Interviewer: The target is a fungal thioredoxin-like protein: MAAVKQIVDKAISENAIAVFSKSYCPYCKAAKETLAAFTKDFYVIELDQESNGADIQNYLGEKTQQRTVPNIFIKGKHIGGNSDLSSLKSSGKLKSLIEA

The starting nanobody, numbered sequentially along its chain, is: QVQLQESGGGLVQAGGSLRLSCAASGRTIRNYNMGWYRQAPGKEREFVATISSGGSTYYADSVKGRFTISRDNAKNTVYLQMNSLKPEDTAVYYCAATDPLLSLPLLRIPELMDYWGQGTQVTVSS

This is the structural model for those sequences.
């Protein structure tokens, strides 16, 4: 818990965009493609490729009340999953949030 | 286009209640997601409660069970009923509106709201 808390909080605080992902997940791929249209500079951690990936996912569930991937943060704010990112894009607010 | 004006703030003792109102003009609120946010001195503006155009509600953990957001589309007004008030609830309270395309949890992010009121001060004395 303590070590994974530090990993997660640092990823969120040190990066404008952080995506907690699984490499085989089609929604994770869709989210990364959506973000790539606006910036090349977003941090991704593939939880299925990390030895502590399950612990990270459990901590994210406790922190955000979202246990699913993708789990997306922009400018330190919890956005949610792919559907939430899509709503942010459709409303026209995604670009301004990234670039602000 | 949408103008928002809060009212109902004031000084109240801990354990007391207040009802805030947010009167909208320029456009009907029927098609807007509405929310209440607050800002204490030296702190960032924080989410309190939201209500979607369809009436679904979402609350910050710190106010669940004590605060109730509601809307009256006929009066073009949103309300925040605040019960069991604590000194920690002291802040300027702001009403805000945005279009209904955003998922309700995203309204926790004040930067995504389009229209803001001028705020009303709520002070809870111990």
């Amino acid at each position: 818990m303590a070590a994974v808390k530090q990993i997660v909080d640092k990823a969120i605080s040190e990066n404008a965009i952080a995506v907690f992902s699984k490499s085989y997940c089609p929604y994770c791929k869709a989210a990364k493609e959506t973000l790539a249209a606006f910036t090349k500079d977003f941090y991704v951690i593939e939880l299925d490729q990390e030895s502590n990936g399950a612990d990270i996912q459990n901590y994210l569930g406790e922190k955000t009340q979202q246990r699913t991937v993708p789990n997306i943060f922009i400018k330190g704010k919890h956005i949610g999953g792919n559907s939430d990112l899509s709503s942010l894009k459709s409303s026209g607010k995604l670009k301004s949030l990234i670039e602000a | 286009q949408v103008q928002l004006q809060e009212s109902g703030g004031g000084l109240v003792q801990a354990g007391g209640s207040l009802r805030l109102s947010c009167a909208a003009s320029g456009r009907t609120i029927r098609n807007y997601n509405m929310g209440w946010y607050r800002q204490a001195p030296g702190k960032e503006r924080e989410f309190v409660a939201t209500i979607s155009s369809g009436g679904s509600t979402y609350y910050a953990d710190s106010v669940k069970g004590r605060f109730t957001i509601s809307r009256d589309n006929a009066k073009n007004t949103v309300y925040l009923q605040m019960n069991s008030l604590k000194p920690e609830d002291t802040a300027v309270y702001y009403c805000a509106a945005t279009d209904p395309l955003l998922s309700l949890p995203l309204l926790r992010i004040p930067e995504l709201m389009d229209y803001w009121g001028q705020g009303t001060q709520v002070t809870v004395s111990s």

Designer: All the structures and binding outcomes here are computed predictions, and none has been measured.

Interviewer: What's the likely effect of Leu102Glu + Glu111Gln in the binder's CDR3 loop?

Designer: Likely no real change, so the starting design remains the incumbent. Position 102 trades packing against the target's Leu88, Ser91 and Lys93 for a backbone hydrogen bond to Ser87, and position 111 loses its salt bridge to target Lys77. New contacts elsewhere, with the target's Lys93 and Ile79 backbone, may compensate.

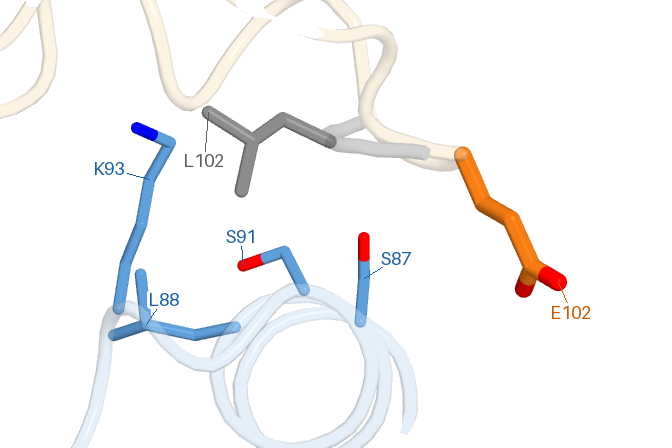
Leu102Glu, with the old side chain gray, the new one orange, and target Ser87, Leu88, Ser91 and Lys93 blue. Here and below, any dashes link polar atoms that lie close in one sampled model; the text goes by what most predictions agree on, which may be fewer bonds.

Interviewer: Does binding survive Ile109Tyr + Glu111Tyr intact?

Designer: No, it is predicted to weaken. Both tyrosines lie against target Lys77, with Tyr109 adding a hydrogen bond to the target's His78 backbone and Tyr111 reaching its Leu97. Those gains apparently don't cover the loss of the Lys77 salt bridge together with binder Leu112's backbone hydrogen bond to target Lys93.

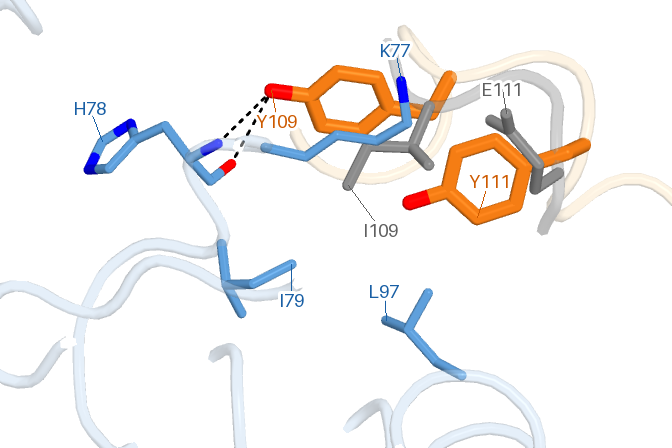
Ile109Tyr + Glu111Tyr beside target Lys77, His78, Ile79 and Leu97.

Interviewer: Does Ser103Tyr + Ile109Lys weaken the interaction?

Designer: Yes, the predicted interaction is far weaker, with no reliable placement of the binder. In the incumbent, Ser103 hydrogen-bonds to target Asp84 and Ser87, and Ile109 rests on target Lys77. Tyrosine may crowd the first site and lysine may repel the second, but I can't separate their effects.

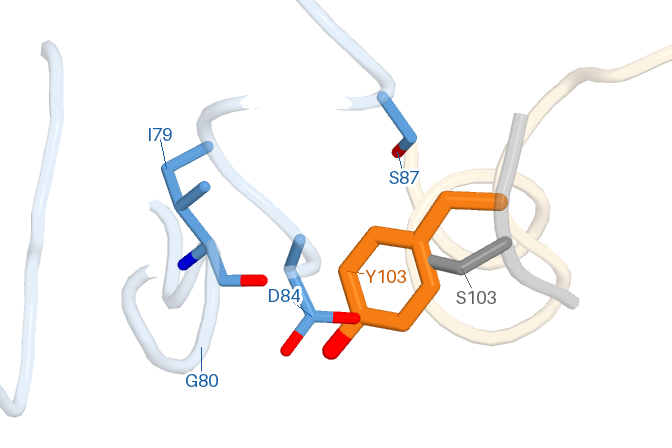
Ser103Tyr overlaid on the earlier design's pose, near target Ile79, Gly80, Asp84 and Ser87.

Interviewer: What should we expect from Ser56Arg + Glu111Arg?

Designer: Likely a loss in binding. Position 56, in CDR2, has no lasting target contact either way. Arg111 replaces the salt bridge to target Lys77 with a hydrogen bond to the target's Ser96 backbone, perhaps because like charges repel. Binder Leu102 also slips off target Ser91 and Lys93.

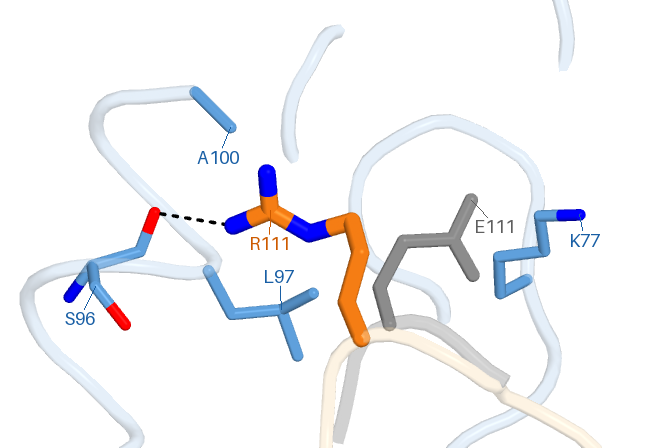
Glu111Arg with target Lys77, Ser96, Leu97 and Ala100.

Interviewer: Does binding hold up under Leu102Pro + Arg108Tyr?

Designer: No, modelled binding weakens. Tyr108 preserves arginine's hydrogen bond to the target's His78 backbone, but Pro102 keeps only target Leu88 among leucine's partners. Binder Ser103 loses its backbone bond to target Ser87, and Glu111 its salt bridge, suggesting that the loop shifts, possibly around the rigid proline.

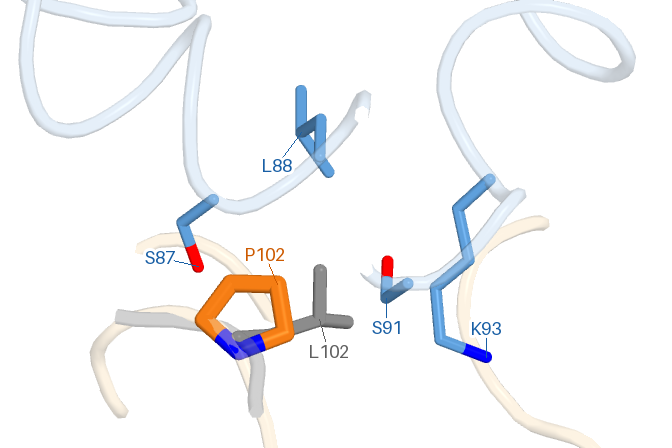
Leu102Pro beside target Ser87, Leu88, Ser91 and Lys93.

Interviewer: Does Leu106Glu + Arg108Leu loosen the interaction?

Designer: Yes, sharply in the prediction, which finds no trustworthy bound arrangement. The binder's Leu106 normally sits against target Ile79 and Leu88, and burying a charge on that hydrophobic patch is probably costly. Leucine at 108 also lacks a side-chain donor for the target's His78 backbone, so both mutations could contribute.

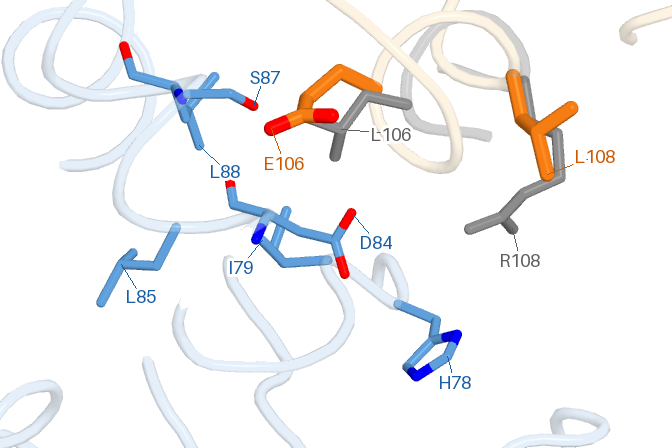
Leu106Glu + Arg108Leu overlaid on the earlier pose, near target His78, Ile79, Asp84 and Leu88.

Interviewer: What's the likely effect of Ser103Asp + Glu111Leu?

Designer: Likely a large loss, and the binder's position becomes uncertain. Aspartate would put a negative charge where serine hydrogen-bonds to the target's acidic Asp84, while leucine cannot form the salt bridge to target Lys77. Repulsion on top of a lost attraction is a plausible reading.

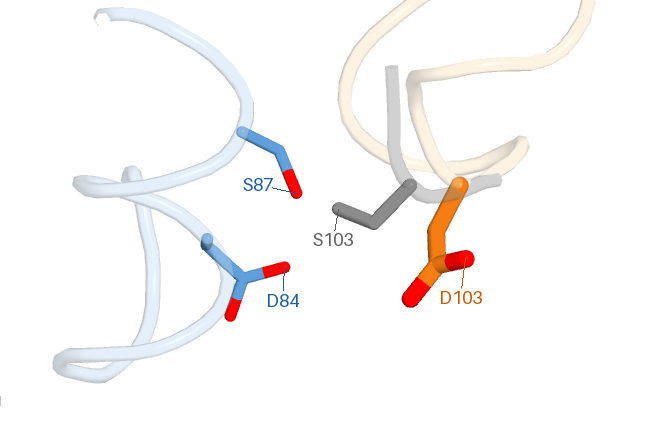
Ser103Asp with target Asp84 and Ser87.

Interviewer: Does binding survive Ser103Thr + Pro105Arg intact?

Designer: Yes, and it is predicted to improve, making this the incumbent. Thr103 keeps serine's hydrogen bonds to target Asp84 and Ser87 and, with its extra methyl group, also packs against Asp84. Where proline has no consistent contact, Arg105 lies on target Gly80 and forms a salt bridge with Asp84. Either mutation, or both, could supply the gain.

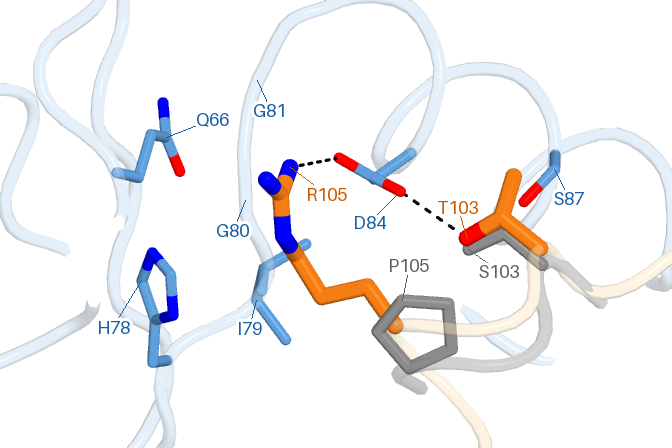
Ser103Thr + Pro105Arg among target Gln66, Gly80, Asp84 and Ser87.

Interviewer: Does Leu102Asp + Arg108Ser weaken that new incumbent?

Designer: Yes, computed binding falls a long way. Asp102 exchanges packing on target Leu88 for a hydrogen bond to Ser87, and the short Ser108 loses arginine's bond to target His78. Binder Thr103 and Arg105 also lose their respective contacts with target Ser87 and Gly80, so the disturbance seems to spread along the loop.

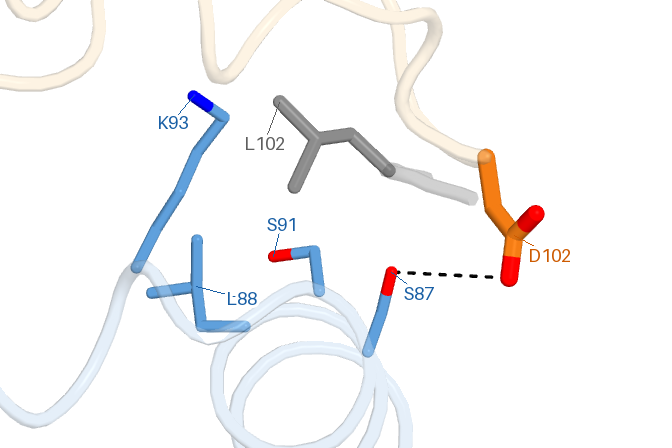
Leu102Asp near target Ser87, Leu88, Ser91 and Lys93.

Interviewer: What is Arg105His + Arg108Gln likely to do?

Designer: Likely very little, so the incumbent keeps both arginines. His105 leaves target Gly80 and Asp84 to pack against and hydrogen-bond with target His78, which Gln108 releases. The histidine may be taking over the job of position 108.

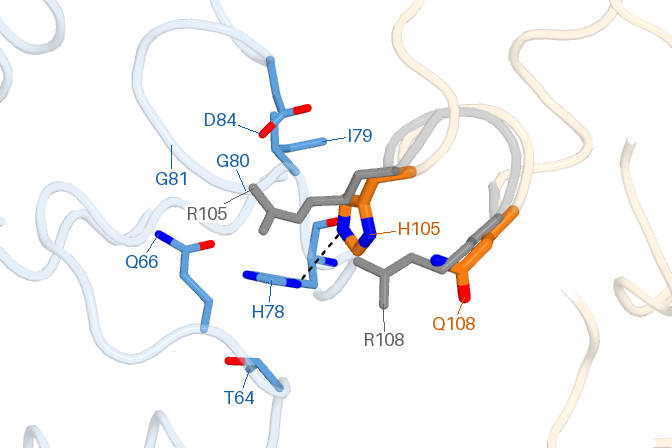
Arg105His + Arg108Gln with target Gln66, His78, Gly80 and Asp84.

Interviewer: Does binding withstand Leu101Val + Leu112Asn?

Designer: No, it is predicted to weaken greatly, with no dependable model of the complex. The incumbent's Leu101 touches target Ser91, while its Leu112 packs against target Leu88 and Lys93 and bonds to that lysine through its backbone. Polar asparagine probably suits this greasy spot poorly, though valine's share is unknown.

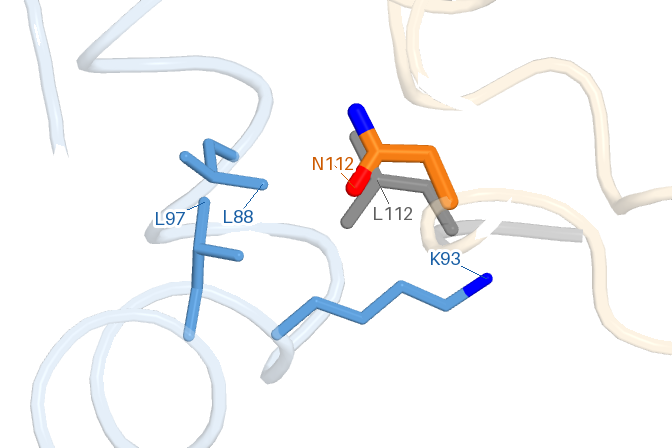
Leu112Asn overlaid on the earlier pose, beside target Leu88, Lys93 and Leu97.

Interviewer: Does Thr103Lys + Leu106Phe weaken the interaction?

Designer: Yes, the predicted loss is large. Lys103 replaces threonine's hydrogen bonds with a salt bridge to target Asp84 and packing on Ser87. Phe106 keeps leucine's target partners, Ile79, Asp84 and Leu88. However, binder Leu101, Leu102 and Arg105 all lose packing, as though the larger side chains push their neighbours away.

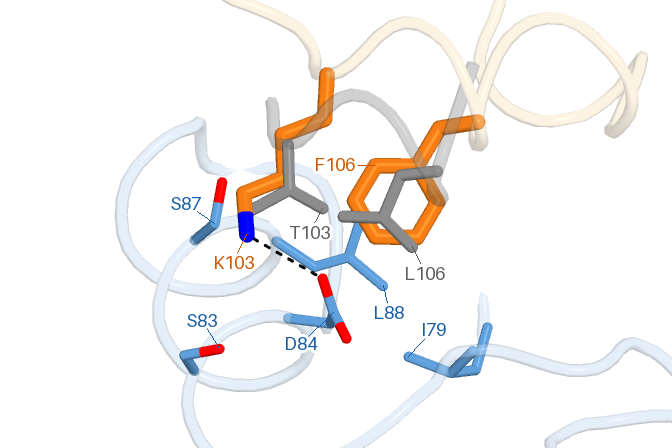
Thr103Lys + Leu106Phe near target Ile79, Asp84, Ser87 and Leu88.

Interviewer: What's the likely effect of Thr98Val + Leu101Gly?

Designer: Likely a gain in binding, and both mutations join the incumbent. Val98 gives up threonine's hydrogen bond and only grazes target Lys93. Gly101 loses leucine's packing on target Ser91 and just brushes Ser87. These contacts don't explain the gain, although glycine might let the loop settle more comfortably.

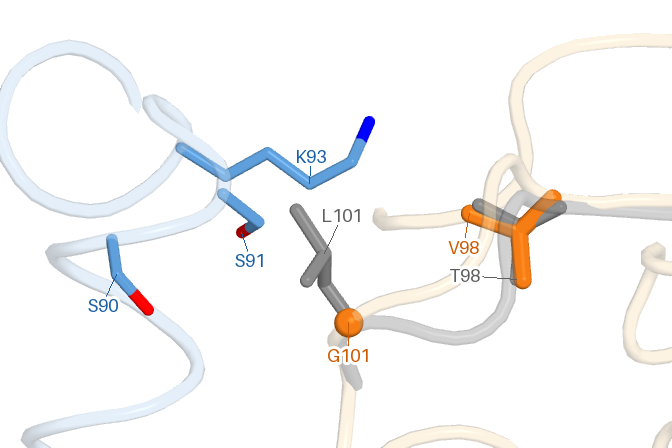
Thr98Val + Leu101Gly with target Ser90, Ser91 and Lys93.

Interviewer: Does binding come through Leu112Tyr intact?

Designer: No, expected binding drops steeply, and here a single mutation is responsible. Tyrosine still meets target Leu88 and reaches Ile79 and Leu97, but loses both the packing and the backbone hydrogen bond with target Lys93. The larger ring probably displaces the backbone from where leucine holds it.

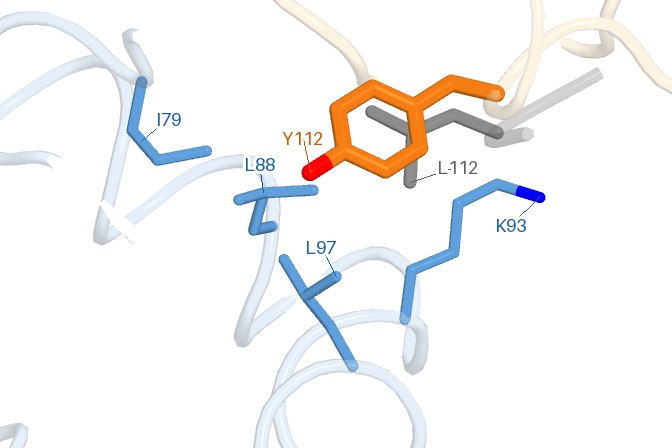
Leu112Tyr among target Ile79, Leu88, Lys93 and Leu97.

Interviewer: Does Tyr58Leu weaken the interaction?

Designer: No, the modelled interaction tightens, and the incumbent takes on Leu58. Neither residue at this CDR2 position makes sustained contact with the target, so the contacts offer no explanation.

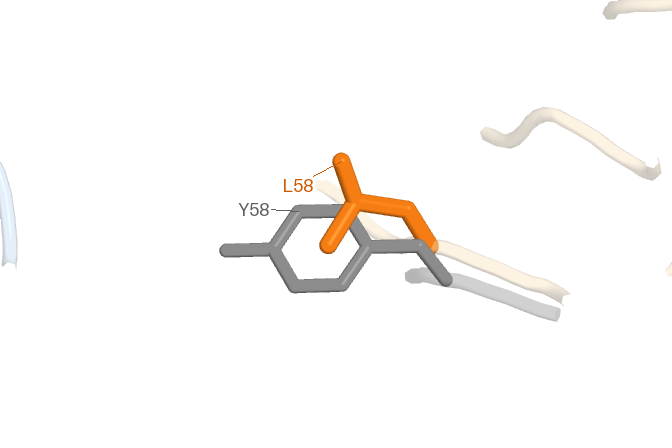
Tyr58Leu, with no target residue close enough to draw.

Interviewer: What should we expect from Leu106Arg + Ile109Leu?

Designer: Likely a large loss, leaving no credible bound geometry. Position 109 stays hydrophobic where isoleucine meets target Lys77, but arginine brings a charge to leucine's site on target Ile79 and Leu88. Designs with either charge at 106 fare badly, suggesting a need for a nonpolar residue, though each carries a second mutation.

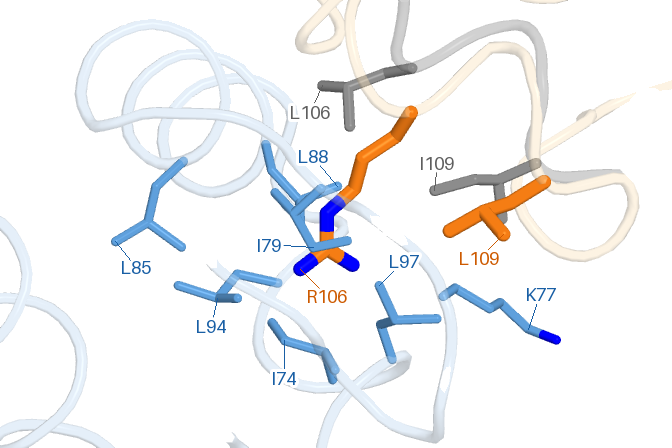
Leu106Arg + Ile109Leu overlaid on the earlier pose, near target Lys77, Ile79, Leu88 and Leu97.

Interviewer: Does binding survive Arg105Tyr?

Designer: Yes, it is predicted to stay about the same, and the incumbent keeps arginine. Tyrosine gives up the target's Gln66 hydrogen bond and Asp84 salt bridge, but lies along its His78, Ile79 and Gly80. It also hydrogen-bonds to His78 as binder Arg108 loses its own bond to that side chain. The salt bridge therefore looks replaceable.

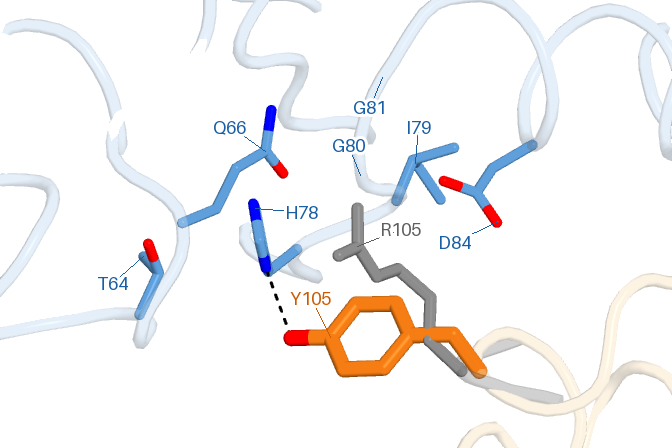
Arg105Tyr beside target Gln66, His78, Ile79, Gly80 and Asp84.

Interviewer: Does Leu102Gly + Thr103Gln loosen the interaction?

Designer: Yes, predicted binding is far weaker, and the binder can't be placed with confidence. Glycine removes the side chain that rests on target Leu88 and Lys93, while glutamine may be too long to reproduce threonine's fit against target Asp84 and Ser87.

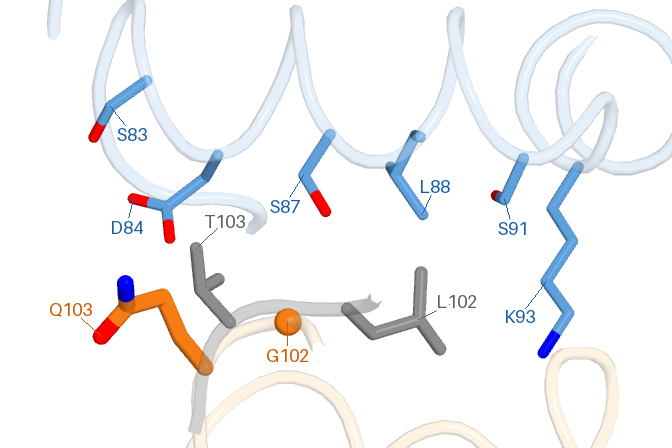
Leu102Gly + Thr103Gln near target Asp84, Ser87, Leu88 and Lys93.

Interviewer: Which design comes out best overall?

Designer: The one carrying Tyr58Leu + Thr98Val + Leu101Gly + Ser103Thr + Pro105Arg. Its interface is modelled with confidence, and its predicted binding is far better than the starting design's. Its sequence is: QVQLQESGGGLVQAGGSLRLSCAASGRTIRNYNMGWYRQAPGKEREFVATISSGGSTLYADSVKGRFTISRDNAKNTVYLQMNSLKPEDTAVYYCAAVDPGLTLRLLRIPELMDYWGQGTQVTVSS

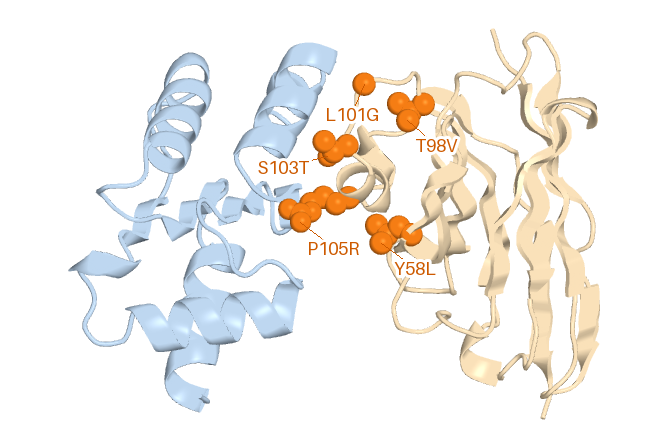
The whole final complex, with the target pale blue, the binder pale orange and side chains that differ from the start as orange spheres.

Interviewer: What does this target want from a binder?

Designer: The predictions favor a CDR3 that spans the target's strand from Lys77 to Gly80 and the helical surface from Asp84 to Leu97. Binder leucines at 106 and 112 cover the hydrophobic patch of target Ile79, Leu88 and Leu97, helped by the binder's Leu102. Position 103 does best with a small hydroxyl side chain facing target Asp84.

Around that core, binder Arg108 engages target His78, binder Ile109 and Glu111 meet target Lys77, and binder Asp114, never varied, pairs with target Lys93. Position 105 is more permissive, accepting arginine directed at target Asp84 or an aromatic ring along the strand. The predictions also favor Leu58 and the Val98 and Gly101 pair in the binder, for unclear reasons.

They disfavor tyrosine at 112 most clearly. From paired mutations, they also argue against asparagine at 112, a charge at 106, a large or acidic residue at 103, and positive charges facing target Lys77. Added contacts aren't enough when the neighbouring residues lose their fit.